User: The target is a TNase-like domain-containing protein from Alphaproteobacteria.

Target sequence: MLSAAPPPAIVCERPWVIDGDTISCRNLPARVRIVGIDAPELPGHCNPGRRCTPGNGGAAKRALIAMVRGGRVTLRPQGRDAYGRLLARVSVNGVDVSCRMVALGHAVYRYAPIRC

Starting minibinder: QPLDYDDPEAIKAYARTLSNEALVELYRDLARSSRDKNLRDAAEDQLYASFSIEEVHDIFEEIQGQ

Here is the predicted structure of the unmutated complex.
């Protein structure tokens, strides 16, 4: 038997967008990192020597704000990173945010593979 | 005293040494004019250890705006 039910989704209450791939939820004790993608950094936030996704970080952040205001935000956690962020698949009204952000041109696929 | 910005544990240890007031002021500076995302990430993480969830969310709203 190979069946393992996915963990239940967590509602993210009163989401707050930190940048184009990171949110916080008023009901969670950690920031949420949206898995499988990398959004451009806000101006001045790419450290020398890091491989930062090119593009407009402000536009990416605004797009994510518009998404999270558009409906119910839910999370499926997958782990934590070195900074204690909750790594999670994020959906708004059932639409996967990682996939939507890439489709809008505001993020690229990076890190963990995901299916869209 | 140089901080290894590529070592997340060193950065997190530095953030833990700060008083609550110093931590908020550090985060305010990093959010406004930050040139080091790793230090900003560690400061954000330490906020959750130093403040209640509600206080952290209020700090984000105050400092970042939206």
């Amino acid at each position: 038997m190979l069946s393992a039910a996915p963990p239940p989704a967590i509602v993210c209450e009163r989401p707050w967008v930190i940048d184009g791939d990171t949110i916080s939820c008023r009901n969670l004790p950690a920031r949420v990192r949206i898995v499988g993608i990398d959004a451009p950094e806000l101006p001045g936030h790419c450290n020398p020597g890091r491989r930062c996704t090119p593009g407009n970080g402000g536009a990416a952040k605004r797009a994510l704000i518009a998404m999270v205001r558009g409906g119910r935000v839910t999370l499926r956690p997958q782990g934590r990173d070195a900074y204690g962020r909750l790594l999670a698949r994020v959906s708004v009204n059932g639409v996967d945010v990682s996939c939507r952000m890439v489709a809008l041109g505001h993020a690229v696929y990076r890190y963990a593979p995901i299916r869209c | 005293q140089p901080l290894d910005y590529d070592d997340p544990e060193a950065i997190k240890a530095y953030a833990r040494t700060l008083s609550n007031e110093a931590l908020v002021e550090l985060y305010r500076d990093l959010a406004r004019s930050s040139r080091d995302k790793n230090l900003r990430d560690a400061a954000e993480d330490q906020l959750y250890a130093s403040f209640s969830i509600e206080e952290v969310h209020d700090i984000f709203e105050e400092i970042q705006g939206q």

All structures and binding outcomes here are computed predictions, not measurements.

In the first trial, does Y48H/E61D gain affinity?

Model: No, predicted affinity falls, so the start remains the template, the best design so far. Binder Y48 lies against target P29, A30 and R31, while binder E61 touches target W16 and forms a salt bridge with R26. The variant has no reliable pose, but the shorter side chains may reach these partners poorly.

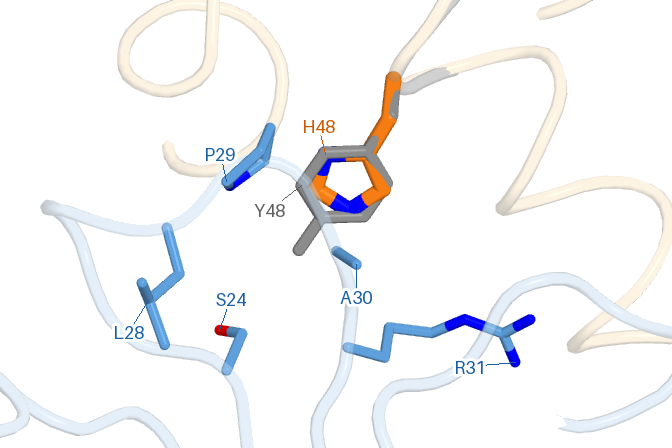
Y48H overlaid on the template's pose near target P29, A30 and R31, with the old side chain gray, the new orange and target residues blue. These views use one predicted model apiece and draw its polar contacts as dashes; the discussion ignores those that don't recur across predictions.

User: How does P8F/N38Y rank against the template?

Model: Below it, as predicted. Binder P8 and N38 both meet target Y83, and P8 also touches A82. Two added rings may crowd this loop, though their placement is uncertain.

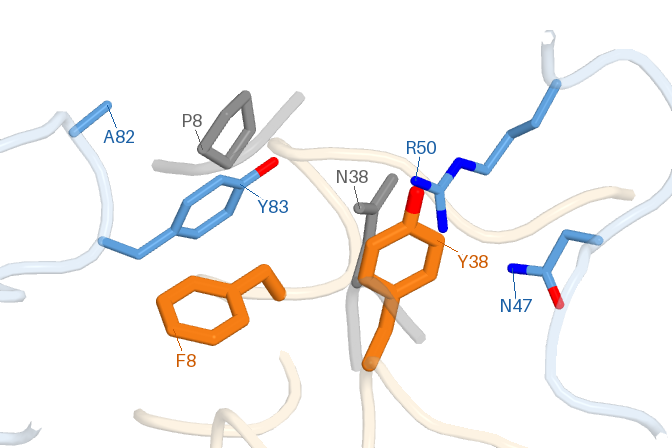
P8F/N38Y near target A82 and Y83.

User: How does F60Y affect the favorability of binding?

Model: It is predicted to go down. Binder F60 rests on target I18 and S24. No dependable pose emerges, but the only addition is a hydroxyl, which may be costly to bury there.

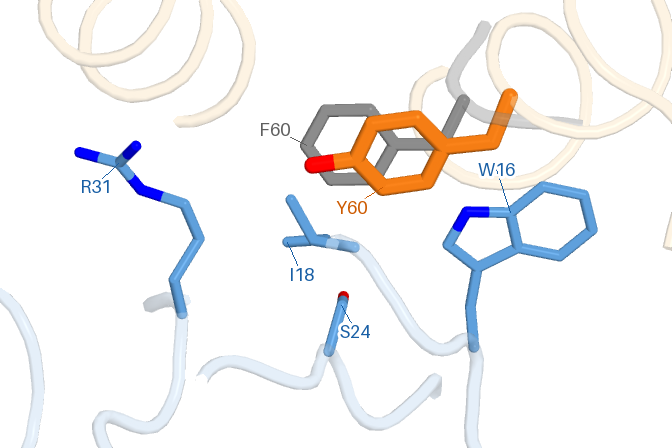
F60Y near target W16, I18 and S24.

User: Is E9F/K37N/Y48A a stronger or weaker binder?

Model: Weaker, by prediction. Binder E9 has no steady contact, while K37 meets target E41 and N47. Alanine at 48 removes the ring covering target P29 to R31, a plausible cost, although no edit is isolated and the new contacts are unresolved.

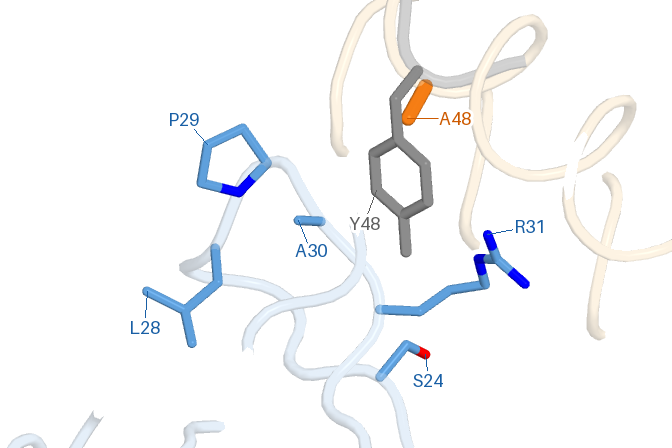
Y48A overlaid on the template's pose near target P29, A30 and R31.

User: Should D36Y/I53V/Q64Y bind worse than the template?

Model: Yes, worse binding is expected. Binder D36 and Q64 hydrogen-bond to target N47 and W16 respectively, and binder I53 nestles against target R26, L28 and P29. The variant cannot be placed confidently; tyrosines might disrupt those bonds, and valine fills less space.

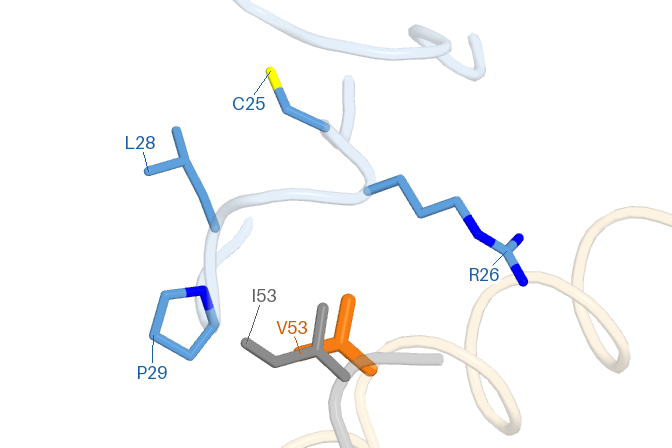
I53V near target R26, L28 and P29.

User: Does H57F/F60L improve affinity?

Model: No, it lowers computed affinity. Binder H57 hydrogen-bonds to target S24 and the R14 backbone, which a phenylalanine side chain cannot do. Leucine at 60 also removes the ring beside target I18. Without a trustworthy pose, either loss could be responsible.

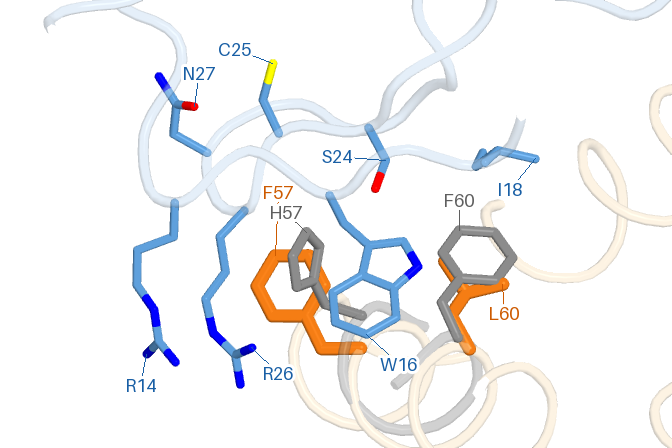
H57F/F60L overlaid on the template's pose near target R14, W16, I18 and S24.

User: Where does A31Y rank?

Model: Far above the template in predicted binding. Binder A31, on helix 2, only grazes target H45. Tyrosine lies against both L42 and H45 of that target loop, and its backbone hydrogen-bonds to H45. The large ring probably fills unused space, outweighing the loss of binder D58's salt bridge to target R26 and binder F60's contact with target S24. This variant becomes the template.

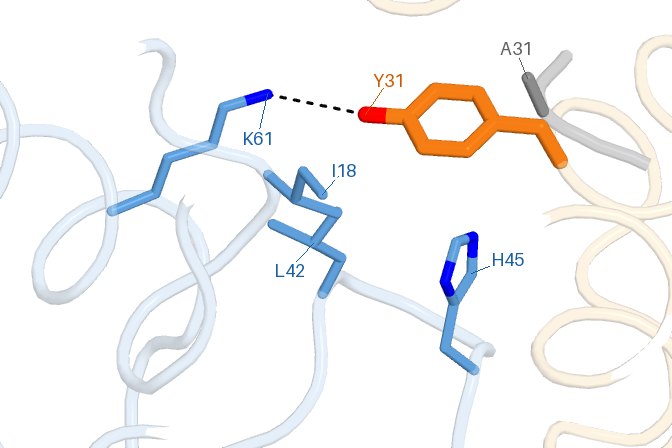
A31Y near target L42 and H45.

User: What does N38D/D41Y do to the favorability of binding?

Model: It drops sharply in the prediction. Binder N38 and D41 both touch target Y83, and D41 pairs with target R31. The edits remove that salt bridge and put a new charge beside Y83. Either could hurt, and no clear pose distinguishes them.

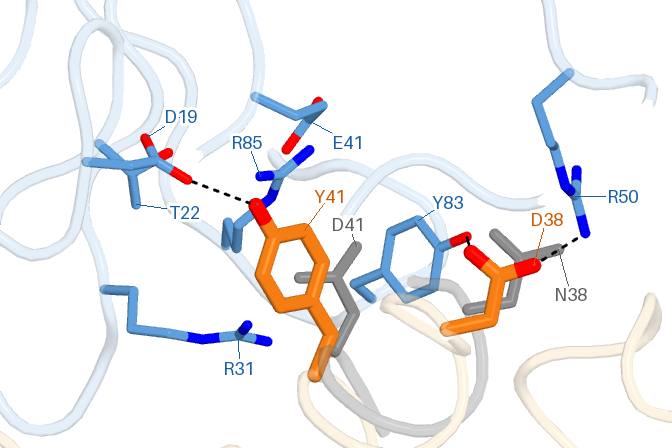
N38D/D41Y near target R31, Y83 and R85.

User: Is S34G/D41Y stronger or weaker?

Model: Stronger, as modelled, and both edits carry forward. Binder S34 touches target G44 and H45; glycine instead makes a backbone hydrogen bond to target N47, perhaps through greater loop flexibility. Binder Y41 loses the salt bridge to target R31 but keeps the backbone bond and contacts target Y83 and R85. Neither edit earns sole credit, but tyrosine can evidently fit here, casting suspicion on N38D in the previous trial.

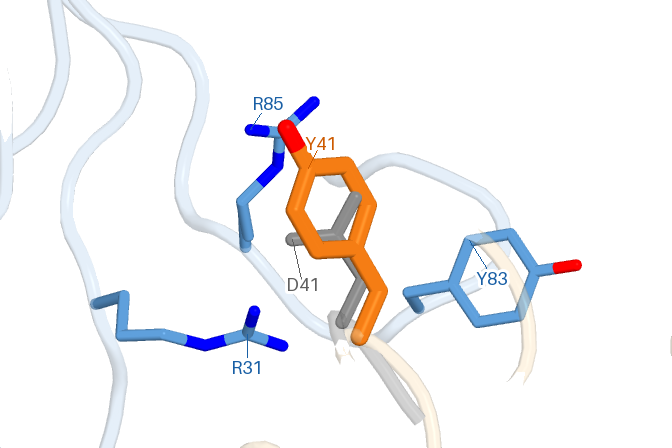
D41Y near target R31, Y83 and R85.

User: Should we expect R35V/I53V to bind worse?

Model: Yes, the prediction is far worse, with no settled pose. Binder R35 only brushes target N47, whereas I53 sits against target R26, L28 and P29. Both variants containing I53V lose ground, suggesting that isoleucine's extra carbon matters, though it is never tested alone.

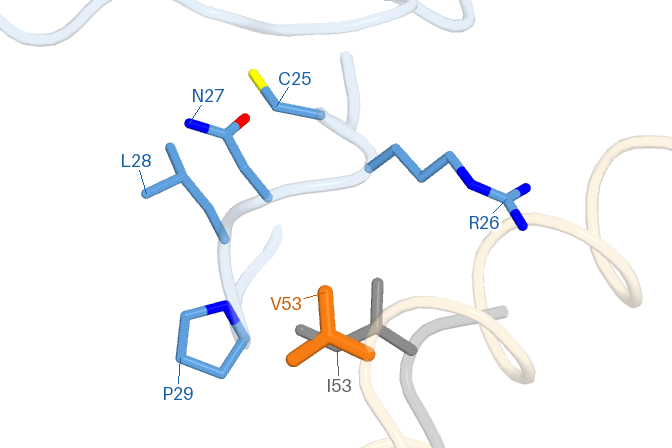
I53V near target R26, L28 and P29.

User: Does I53W/H57E bring a gain in affinity?

Model: No, predicted affinity falls steeply. Tryptophan may overfill the site of binder I53, while glutamate removes the H57 ring that meets target W16 and R26 and hydrogen-bonds to S24. The new contacts are uncertain.

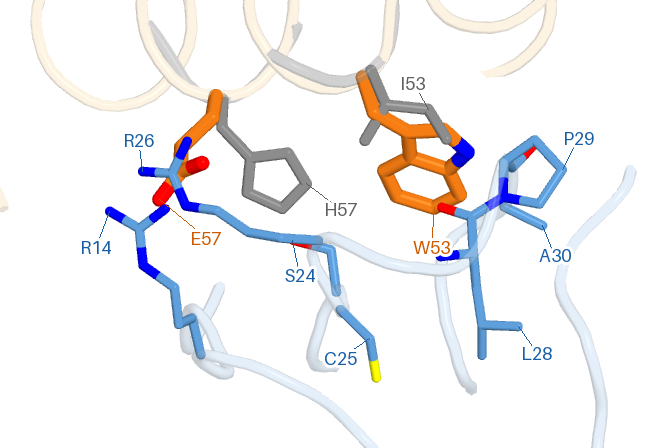
I53W/H57E overlaid on the template's pose near target S24, R26, L28 and P29.

User: How should Y48F be ranked?

Model: About level in predicted binding, so the template keeps Y48. Either ring covers target P29, A30 and R31, suggesting that the hydroxyl adds little.

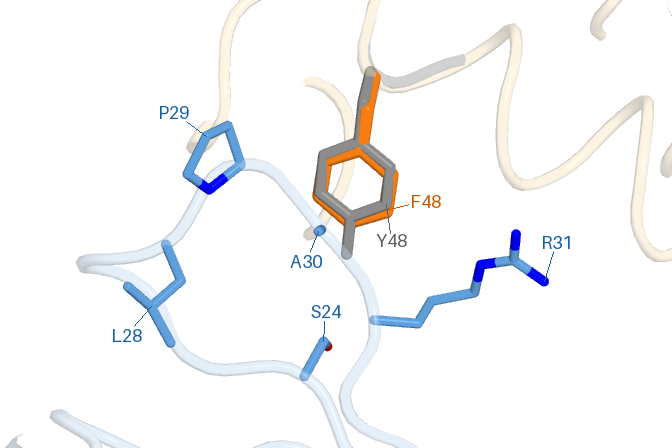
Y48F near target P29, A30 and R31.

User: How does binding favorability respond to K12E/E44M/F60M?

Model: It is computed to fall greatly. Binder K12 hydrogen-bonds to the backbone of target A82, E44 pairs with target R31, and F60 lies on target W16 and I18. The edits remove a donor, a salt bridge and a ring together, and no reliable pose shows which matters most.

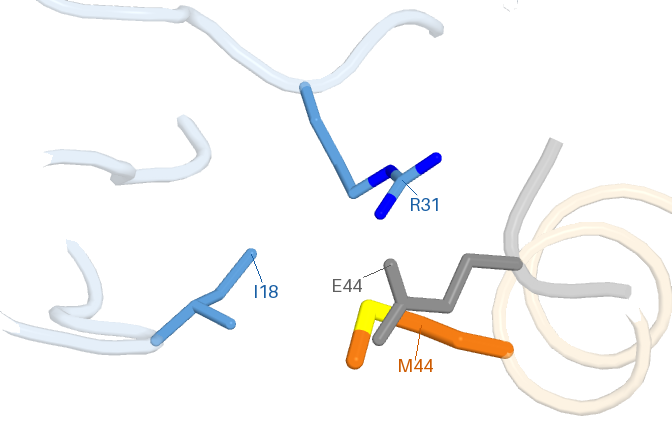
E44M near target I18 and R31.

User: Is K37Q/Y41Q/H57W stronger or weaker than the template?

Model: Much weaker by prediction, and the pose changes. Binder Q37 trades a salt bridge to target E41 and a backbone bond to N47 for contacts with target L42 and H45. Binder Q41 leaves target Y83 and R85 and scarcely reaches R31. Binder W57 spreads over target R14, W16 and S24 to R26, but broad local contact need not mean a better overall fit.

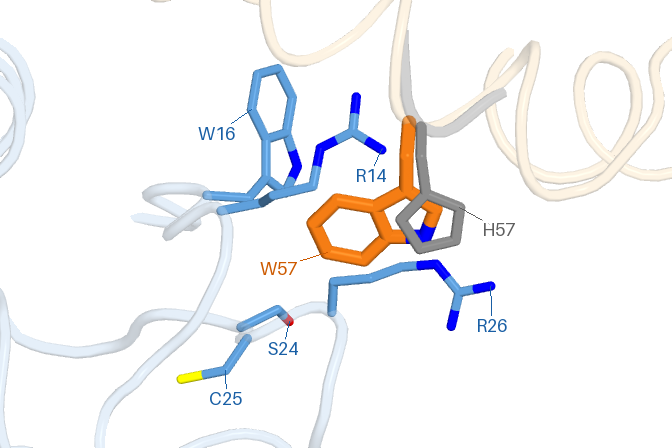
H57W near target R14, W16 and R26, with the old binder overlaid on the new pose.

User: In deciding what to keep, should we expect D45G/Y48F to bind worse?

Model: Yes, it is predicted to. Binder D45 leans on target Y83, while glycine just skims target R31. Binder F48 retains the ring's contacts, but I53 loses target L28 and P29, among other shifts. Since Y48F alone is about neutral, D45G is the likely cause, perhaps through lost packing or a less stable helix 3.

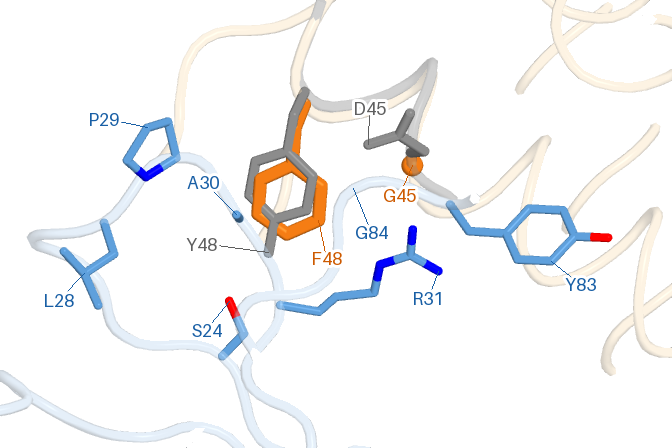
D45G/Y48F near target P29, R31 and Y83.

User: Does K37R/Y41L/Q66N raise affinity?

Model: Yes, predicted affinity improves, and all three edits enter the template. Binder R37 keeps the backbone bond to target N47, loses the salt bridge to target E41 and lies against target R50 despite their like charges. Binder L41 retains target R31 and Y83 but gives up R85, and N66 lets go of target W16 and V17. Binder D45 gains a salt bridge to target R31, possibly because leucine leaves more room. With so many losses, the contacts do not fully explain the gain.

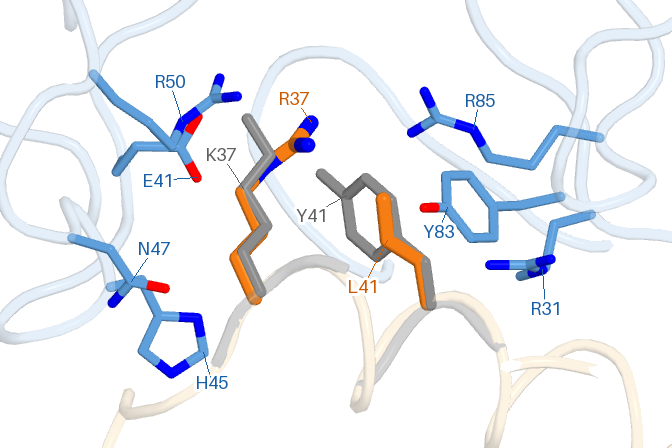
K37R/Y41L near target R31, N47, R50 and Y83.

User: Where does Y31F stand against the template?

Model: Roughly level in the predictions, so binder Y31 stays. Phenylalanine keeps the contacts with target L42 and H45 and the backbone bond to H45, implying that the ring matters more than the hydroxyl.

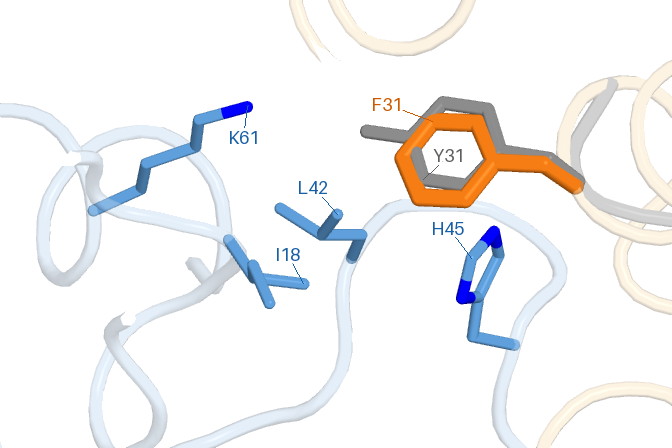
Y31F near target L42 and H45.

User: Which design is best overall, and what does this target want?

Model: The best carries A31Y/S34G/K37R/D41L/Q66N and is predicted to bind far better than the start, with a confidently modelled interface.

Final sequence: QPLDYDDPEAIKAYARTLSNEALVELYRDLYRSGRDRNLRLAAEDQLYASFSIEEVHDIFEEIQGN

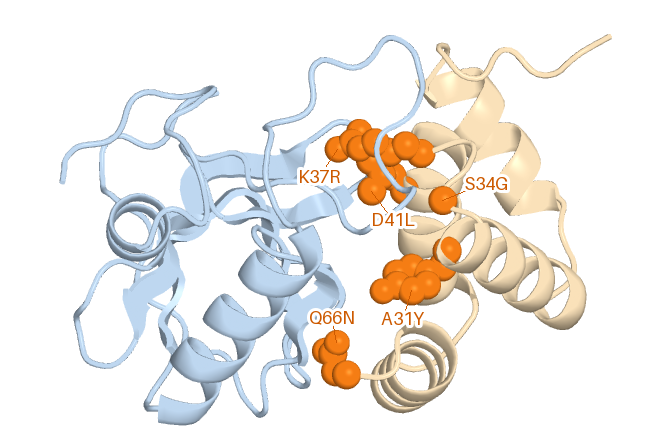
The final complex, with the target pale blue, the binder pale orange and side chains that differ from the start as orange spheres.

The predictions favor aromatic rings at binder 31, against target L42 and H45, and at binder 48, over target P29 to R31. Tyrosine or phenylalanine serves at either. Around target Y83, they favor keeping binder P8, N38 and D45, with leucine or tyrosine at 41 and K12 bonding to target A82. The binder's acidic E44 and D45 pair with target R31, while the backbones of G34, D36 and R37 hold target N47.

On helix 4, they favor medium-sized, hydrophobic I53 by target L28 and P29, hydrogen-bonding H57 at target S24, and the nonpolar F60 ring on target W16 and I18. Binder E54 and E61 complement target R26, and Q64 hydrogen-bonds to target W16.

They disfavor a hydroxyl on the ring at binder 60 and, probably, glycine at 45. Shrinking 48, resizing 53 and replacing N38 or H57 also look risky, though that evidence comes only from combined edits.